# Nanobody changes against an AMP-dependent synthetase/ligase domain-containing protein

The target is an AMP-dependent synthetase/ligase domain-containing protein from Acidobacteriota, possibly a single domain of it. The site is mostly helical, with loop and strand residues alongside.

Target sequence: MREVKNLMADDLISTIYRERIRAARTRRFDLNAVAKASSIIIMHTLLGIELKIGRCRILCPDLTTAKYLSVFARLGVQTVAVPYDITQISRLAEDLDSSFSKMLLLTASLSTDHGERILKRAVNALIKDQRDEINSIGSGPAVPQFNQNTKQRRPQNS

Starting nanobody: QVQLVETGGGLVQPGGSLKLSCAASGSSLSNFLMGWYRQAPGKQRELVATMASSGFKLSEDSVKGRFTISRDNAKNTVYLQMNSLKPEDTAVYYCNALREVADFTSYWGQGTQVTVSS

Co-folded model of the target and the binder:
């Protein structure tokens, strides 16, 4: 829905991902999530903090990281960049959750006259759009490039 | 599966106040984006205010500073405090619950009439 994206502007999850997350020192994290998970729940278990995505469970380092990852699980992103700095993760998790909520709200508001099937289709299209953009941006290397790649692999003739 | 019942509408003079309530049954509201919408005769239904389960709030510019959405999880109820009411606020007010995950199912109440008139 182009109108929702225009109203969201810099609050889009993909924009936050490109400009704030991929700009930070991050590591790759595999969620093993399916795009259409029926439930996403953060659980406090004897093993620690777990993020349940449908039938799959992922042990998370802490509650803050679980909250962060849960937004990308709602989008169905299977591999995502995660900042090393826990305080960055906390701030981002709040903003990402607010962005997802705003996306739902705007889509619902614009779809009220078209029925529930149109609403569900519009939400799923926006989720797919955001997931595809994040996948296109990528999750980066396992370690920050600045430490290892400043001078290597540069195309000499390109 | 989720039933929503609005109460608190009525006739009020310009400048007056009303508090709308939306009681939910059949499920906890803790997993829902809750909203108030309104529809005046001959107009499209429009958003008034919403509150996500995270606490994130958004309201329409025309009601900012005058209307406040809140929720009471113990009572499974959402409220809209409406102050400084204007004749332009006259409408049927609807409560909406939108599931924040999975199938994004939406539930509507039947509405409550608010009339602001001298």
């Amino acid at each position: 829905m182009r109108e929702v994206k225009n109203l969201m502007a810099d609050d889009l999850i993909s924009t936050i991902y490109r400009e704030r997350i991929r700009a930070a020192r991050t590591r790759r994290f595999d969620l093993n999530a399916v795009a259409k998970a029926s439930s996403i729940i953060i659980m406090h278990t004897l093993l620690g903090i777990e993020l349940k995505i449908g039938r799959c469970r992922i042990l998370c380092p802490d509650l803050t990281t679980a909250k962060y990852l849960s937004v990308f699980a709602r989008l169905g992103v299977q591999t995502v960049a995660v900042p090393y700095d826990i305080t960055q993760i906390s701030r981002l998790a709040e903003d990402l959750d607010s962005s997802f909520s705003k996306m739902l709200l705007l889509t619902a508001s614009l779809s009220t006259d078209h029925g529930e099937r149109i609403l569900k289709r519009a939400v799923n299209a926006l989720i797919k759009d955001q997931r595809d953009e994040i996948n296109s941006i990528g999750s980066g290397p396992a370690v920050p490039q600045f430490n290892q790649n400043t001078k290597q692999r540069r195309p000499q003739n390109s | 599966q989720v039933q929503l019942v609005e109460t608190g509408g009525g006739l009020v003079q310009p400048g007056g106040s009303l508090k709308l309530s939306c009681a939910a049954s059949g499920s906890s509201l803790s997993n829902f984006l809750m909203g108030w919408y309104r529809q005046a005769p001959g107009k499209q239904r429009e958003l008034v205010a919403t509150m996500a389960s995270s606490g994130f709030k958004l309201s329409e510019d025309s009601v900012k500073g005058r209307f406040t959405i809140s929720r009471d999880n113990a009572k499974n109820t959402v409220y809209l405090q409406m102050n400084s009411l204007k004749p332009e606020d006259t409408a049927v007010y609807y409560c909406n619950a939108l599931r924040e995950v999975a199938d994004f199912t939406s539930y509507w109440g039947q509405g409550t009439q608010v009339t602001v008139s001298s």

The target's helices present nonpolar Leu104, Leu105, Leu119, Val123 and Ile127 among polar Ser101, Glu116, Lys120 and Asn124, while its Ser38 lies in a loop. Numbering is sequential along each chain, not by an antibody scheme. Every structure and every shift in binding here is computed, not measured. All changes are in the nanobody, and each mutant is made from the parent, the best design so far.

## CDR3 and CDR2 along the helices

The first mutant carries A102G and T105P in CDR3. Ala102 rests on target Ser38, and Thr105 grazes target Glu116 and Lys120. Predicted binding is about the same, so the parent stays. Gly102 makes a backbone-to-backbone hydrogen bond with target Ala37, perhaps offsetting the lost packing, while Pro105 remains peripheral.

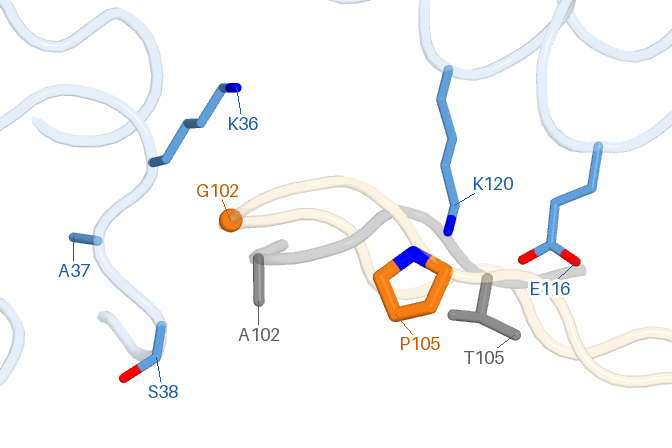
A102G and T105P near target Ala37, Ser38 and Lys120, with old side chains gray, new ones orange and target residues blue. Here and below, any dashes link polar atoms that lie close in one sampled model; the discussion ignores those that don't recur across predictions.

T50M and L58Y enlarge two CDR2 residues that lie against target Leu105. The mutant is predicted to bind about as well and is not kept. Met50 reaches target Ala108 and Ser109, and Tyr58 covers target Leu105 and Ser109. Binder Phe104 loses target Leu104, however, so gains and losses may cancel.

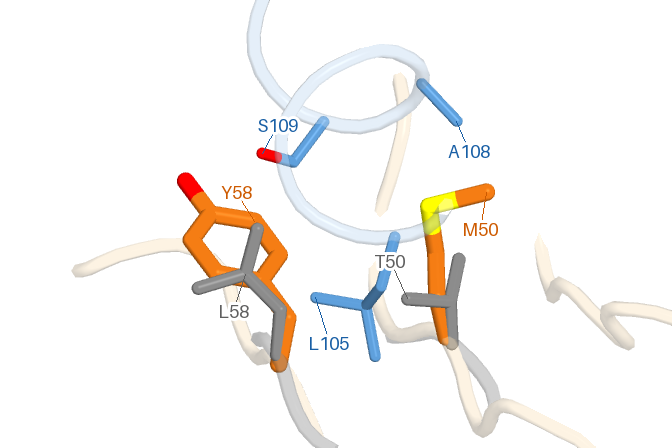
T50M and L58Y beside target Leu105, Ala108 and Ser109, with the old binder laid onto the new pose.

In CDR3, L98R and F104Y replace two residues that touch target Leu104, with Phe104 also meeting target Val123 and Ile127. This pair is predicted to bind better and becomes the parent. Arg98 keeps target Leu104, adds Leu119 and forms a salt bridge with Glu116, while Tyr104 retains target Val123 and Ile127. Arginine plausibly suits this spot because its long aliphatic stem can cross the leucines and bring a positive charge to the acid.

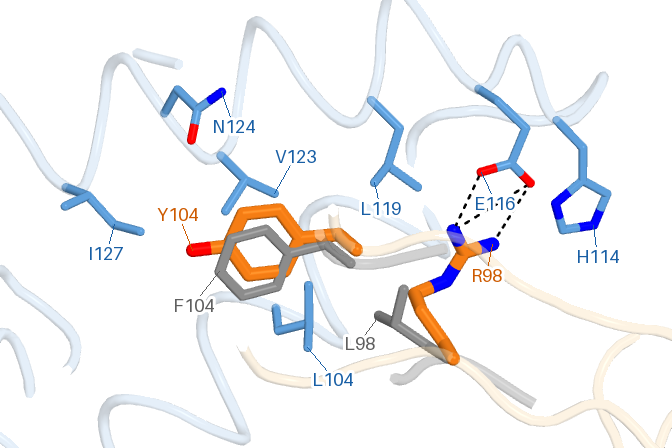
L98R and F104Y among target Leu104, Glu116, Leu119, Val123 and Ile127.

## Around the nonpolar patch

L33I alters a CDR1 residue lying on target Leu104 and Leu105, and Y104F removes the hydroxyl from the ring on target Val123 and Ile127. With predicted binding essentially unchanged, the parent stands. Ile33 keeps both leucines, and Phe104 regains target Leu104. The hydroxyl seems dispensable, which points to Arg98 as the likelier source of the previous gain.

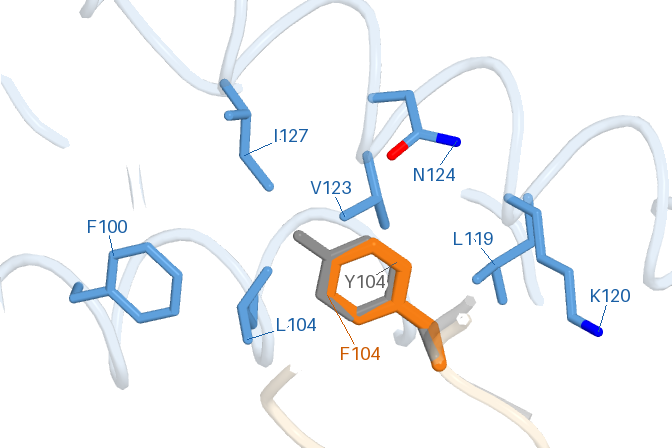
Y104F beside target Leu104, Val123 and Ile127.

Next come N31W in CDR1 and R98L, A102V and T105E in CDR3. Asn31 skims target Ile40 and Ile41, Arg98 pairs with target Glu116, Ala102 touches target Ser38, and Thr105 now hydrogen-bonds to target Lys120. The mutant is predicted to bind far worse and is dropped. Trp31 finds target Arg74 and Val102 meets target Ala37 and Ser38, but Leu98 has no lasting contact and Glu105 loses the hydrogen bond. The added packing apparently cannot replace the lost interactions.

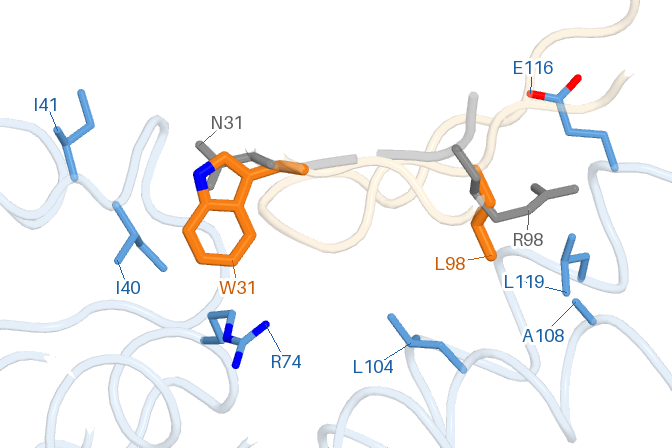
R98L and N31W with target Ile40, Arg74, Glu116 and Leu119.

S54G removes a CDR2 hydroxyl bonded to target Ser101, while Y104R replaces the ring against target Val123 and Ile127. Predicted binding is far worse, and neither is kept. No reliable pose emerges, so new contacts are unknown. Burying a charge on a nonpolar surface could be costly, as could loosening CDR2 with glycine.

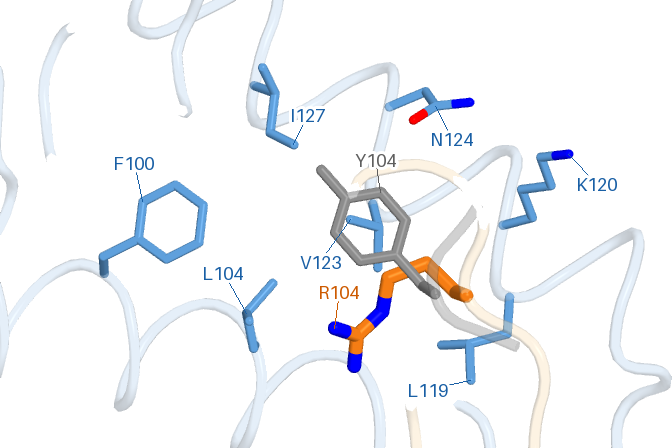
Y104R near target Leu104, Lys120, Val123 and Ile127.

A52Y and L58I both sit in CDR2, where Ala52 brushes target Ser101 and Leu58 leans on target Leu105. The parent stays, as this mutant is predicted to bind much worse. Its placement is uncertain, though tyrosine may be too bulky for the space alanine occupies.

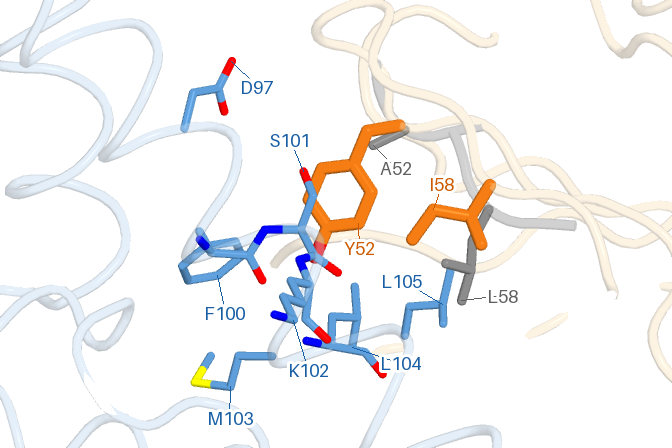
A52Y and L58I laid onto the parent's pose, near target Ser101, Lys102 and Leu105.

L29I in CDR1 accompanies R98L, T105P and S106T in CDR3. Leu29 has no steady partner, Arg98 and Ser106 both engage target Glu116, and Thr105 bonds to target Lys120. The combination is predicted to bind worse and is set aside. Ile29 and Leu98 make no stable contact, and Pro105 and Thr106 only graze the surface. Losing the polar links and arginine's packing is the likely cost.

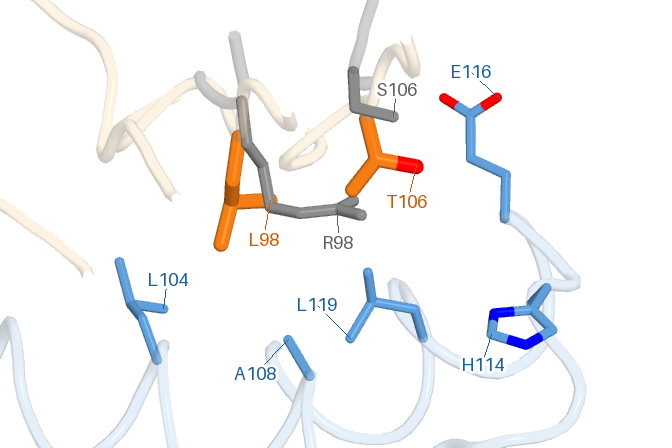
R98L and S106T near target Leu104, Glu116 and Leu119.

L33W and A102F introduce large rings where Leu33 meets target Leu104 and Leu105 and Ala102 meets target Ser38. Binding is predicted to be far worse, leaving the parent in place. The complex cannot be modelled with confidence, and crowding at either position is a possible cause.

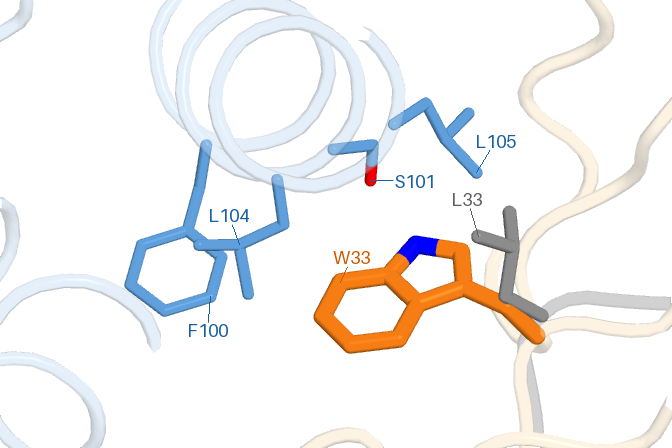
L33W beside target Ser101, Leu104 and Leu105.

## The end of CDR3 and the CDR2 flank

K57T changes a CDR2 residue with no steady target contact, and S106D replaces the CDR3 serine hydrogen-bonded to target Glu116. The mutant is predicted to bind better, and both changes carry forward. Thr57 also lacks a partner, Asp106 sits near the like charge of target Glu116, and binder Leu58 and Arg98 lose their packing on target Leu105 and Leu119, respectively. The contacts do not explain this gain.

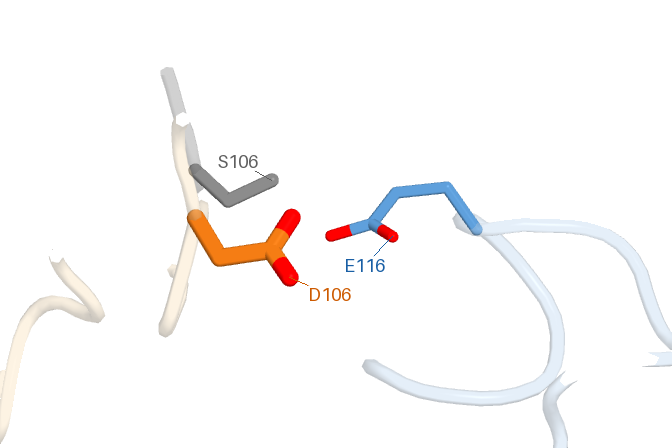
S106D next to target Glu116.

F56Y in CDR2 joins Y104F, T105P and D106T in CDR3. Phe56 rests on target Ser98 and Tyr104 on target Val123 and Ile127, while Thr105 bonds to target Lys120 and Asp106 lies near target Glu116. Predicted to bind better, this mutant becomes the parent. The pose shifts: Tyr56 lies on target Lys102 and Leu105, and Phe104 meets target Leu104, Leu119 and Val123, with a backbone hydrogen bond to Lys120. Pro105 and Thr106 touch only lightly. Binder Leu47 and Ala52 gain packing, while hydrogen bonds to target Ser38, Ile40 and Asp97 disappear. Relieved charge repulsion and rearranged packing may both help, but no single change can be credited.

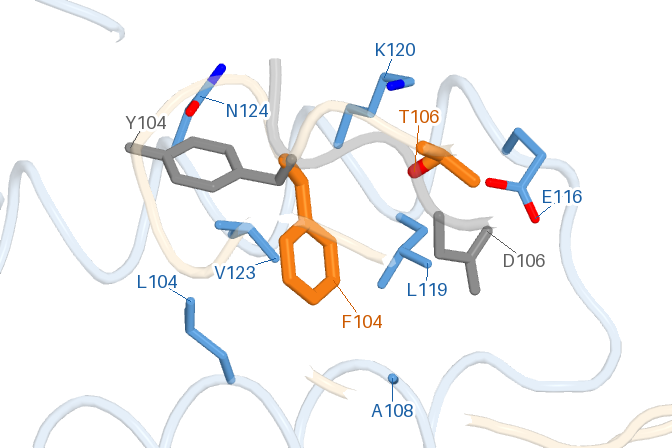
Y104F and D106T among target Leu104, Glu116, Leu119, Lys120 and Val123.

A102S and T106G alter two light CDR3 contacts, Ala102 with target Asn124 and Ile127, and Thr106 with target Glu116 and Lys120. The pair is predicted to bind far worse and is discarded. There is no trustworthy pose, and such faint contacts hardly account for the loss. Glycine might leave CDR3 too flexible.

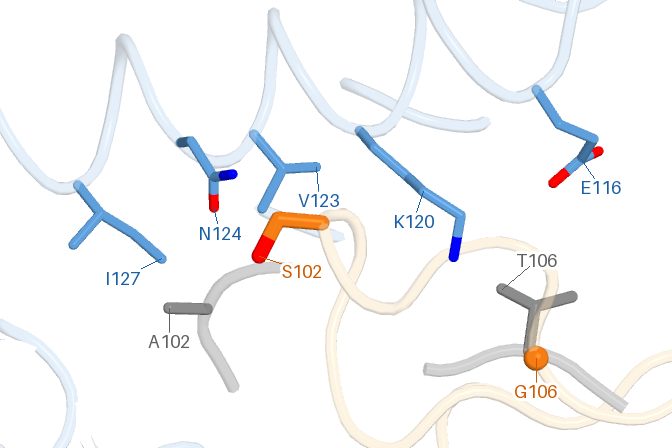
A102S and T106G laid onto the parent's pose, near target Glu116, Lys120, Asn124 and Ile127.

A102S is next combined with R98L. Ala102 grazes target Asn124 and Ile127, while Arg98 pairs with target Glu116 and lies on Leu119. Predicted binding is much worse, so the parent holds. Leu98 touches target Leu104 but cannot form the salt bridge, Ser102 skims the loop around target Ser38, and CDR2 loses contacts with target Ser98, Ser101 and Leu105. The missing arginine is a likely cause, although Ser102 appears in the previous loss too.

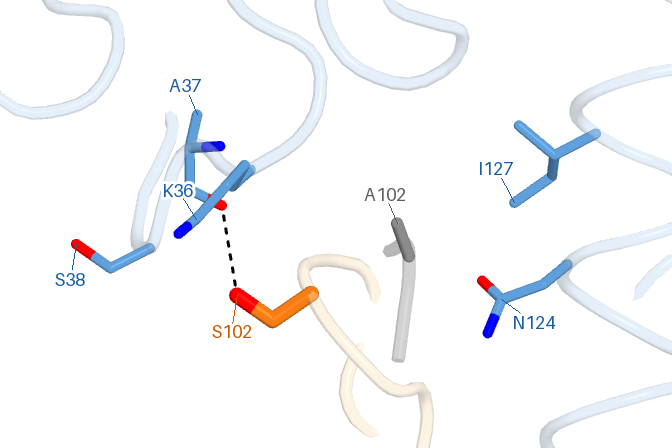
A102S near target Ala37, Ser38, Asn124 and Ile127.

S53N and Y56V in CDR2 come with R98T and D103T in CDR3. Ser53 hydrogen-bonds to target Ser101, Tyr56 covers target Lys102 and Leu105, Arg98 pairs with target Glu116, and Asp103 bonds to target Lys120 and Asn124. This mutant is predicted to bind far worse and is not retained. It has no dependable pose, perhaps because several anchors are disturbed at once.

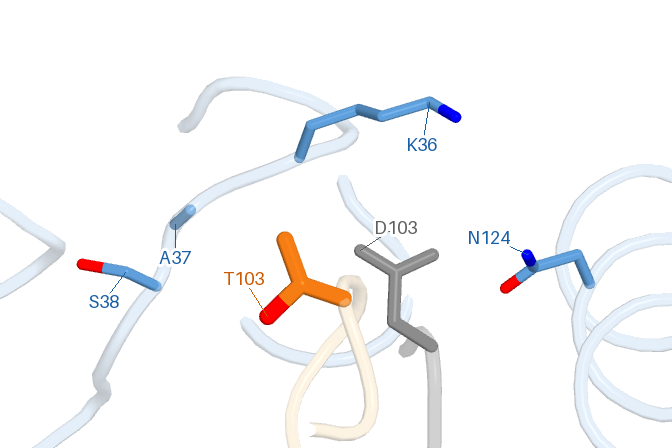
D103T near target Lys36, Ala37, Ser38 and Asn124.

L58Y replaces the CDR2 leucine on target Leu105, and F104E replaces the CDR3 ring among target Leu104, Leu119 and Val123. The prediction is for far worse binding, and the parent remains. The pose is unresolved. Because L58Y is tolerated earlier alongside T50M, a carboxylate facing nonpolar residues is the stronger suspect.

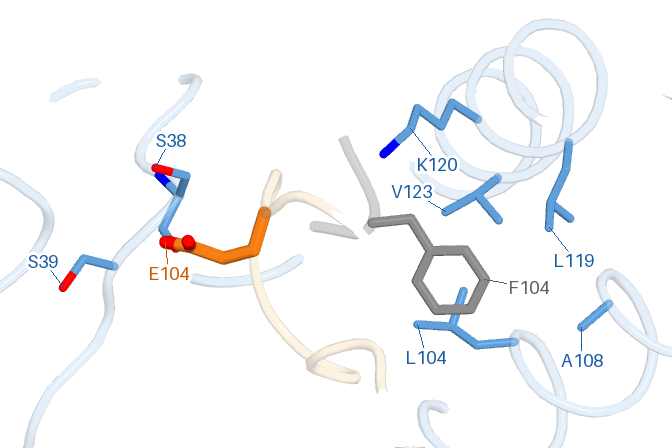
F104E laid onto the parent's pose, near target Leu104, Leu119 and Val123.

## The whole interface

The best design carries F56Y, K57T, L98R, T105P and S106T, with position 104 back at phenylalanine. It is predicted to bind far better than the starting nanobody, and its interface is modelled with confidence.

Final nanobody: QVQLVETGGGLVQPGGSLKLSCAASGSSLSNFLMGWYRQAPGKQRELVATMASSGYTLSEDSVKGRFTISRDNAKNTVYLQMNSLKPEDTAVYYCNARREVADFPTYWGQGTQVTVSS

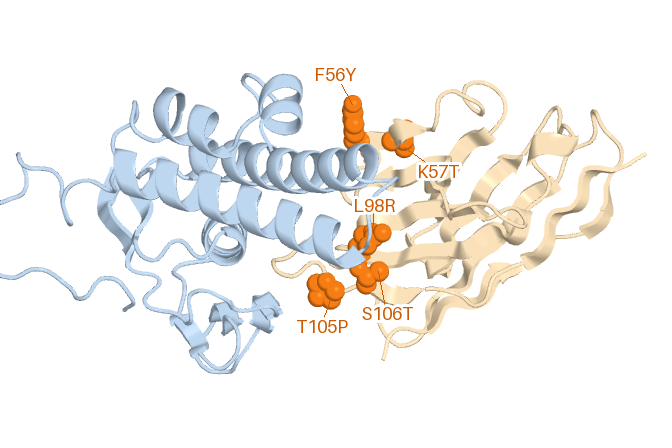
The final complex, with the target pale blue, the binder pale orange and side chains that differ from the start as orange spheres.

The predictions favor a binder that covers the target's nonpolar helical surface and pairs with the polar residues around it. In CDR3, that means arginine at 98, reaching target Glu116 across Leu119, and phenylalanine or tyrosine at 104, against the patch around target Val123. Binder Glu100 and Asp103 add hydrogen bonds to target Ser101 and Asn124, respectively. Target Leu105 is enclosed by binder Leu33, Thr50, Ala52, Tyr56 and Leu58, a mix of small, aliphatic and aromatic side chains, while binder Ser53 bonds to target Ser101.

The predictions disfavor replacing binder Arg98 with leucine or threonine, placing either charge at 104, or putting large rings at 33, 52 or 102. Serine at 102 and glycine at 54 or 106 also look risky. Each of these changes comes with others, so their individual costs remain inferences.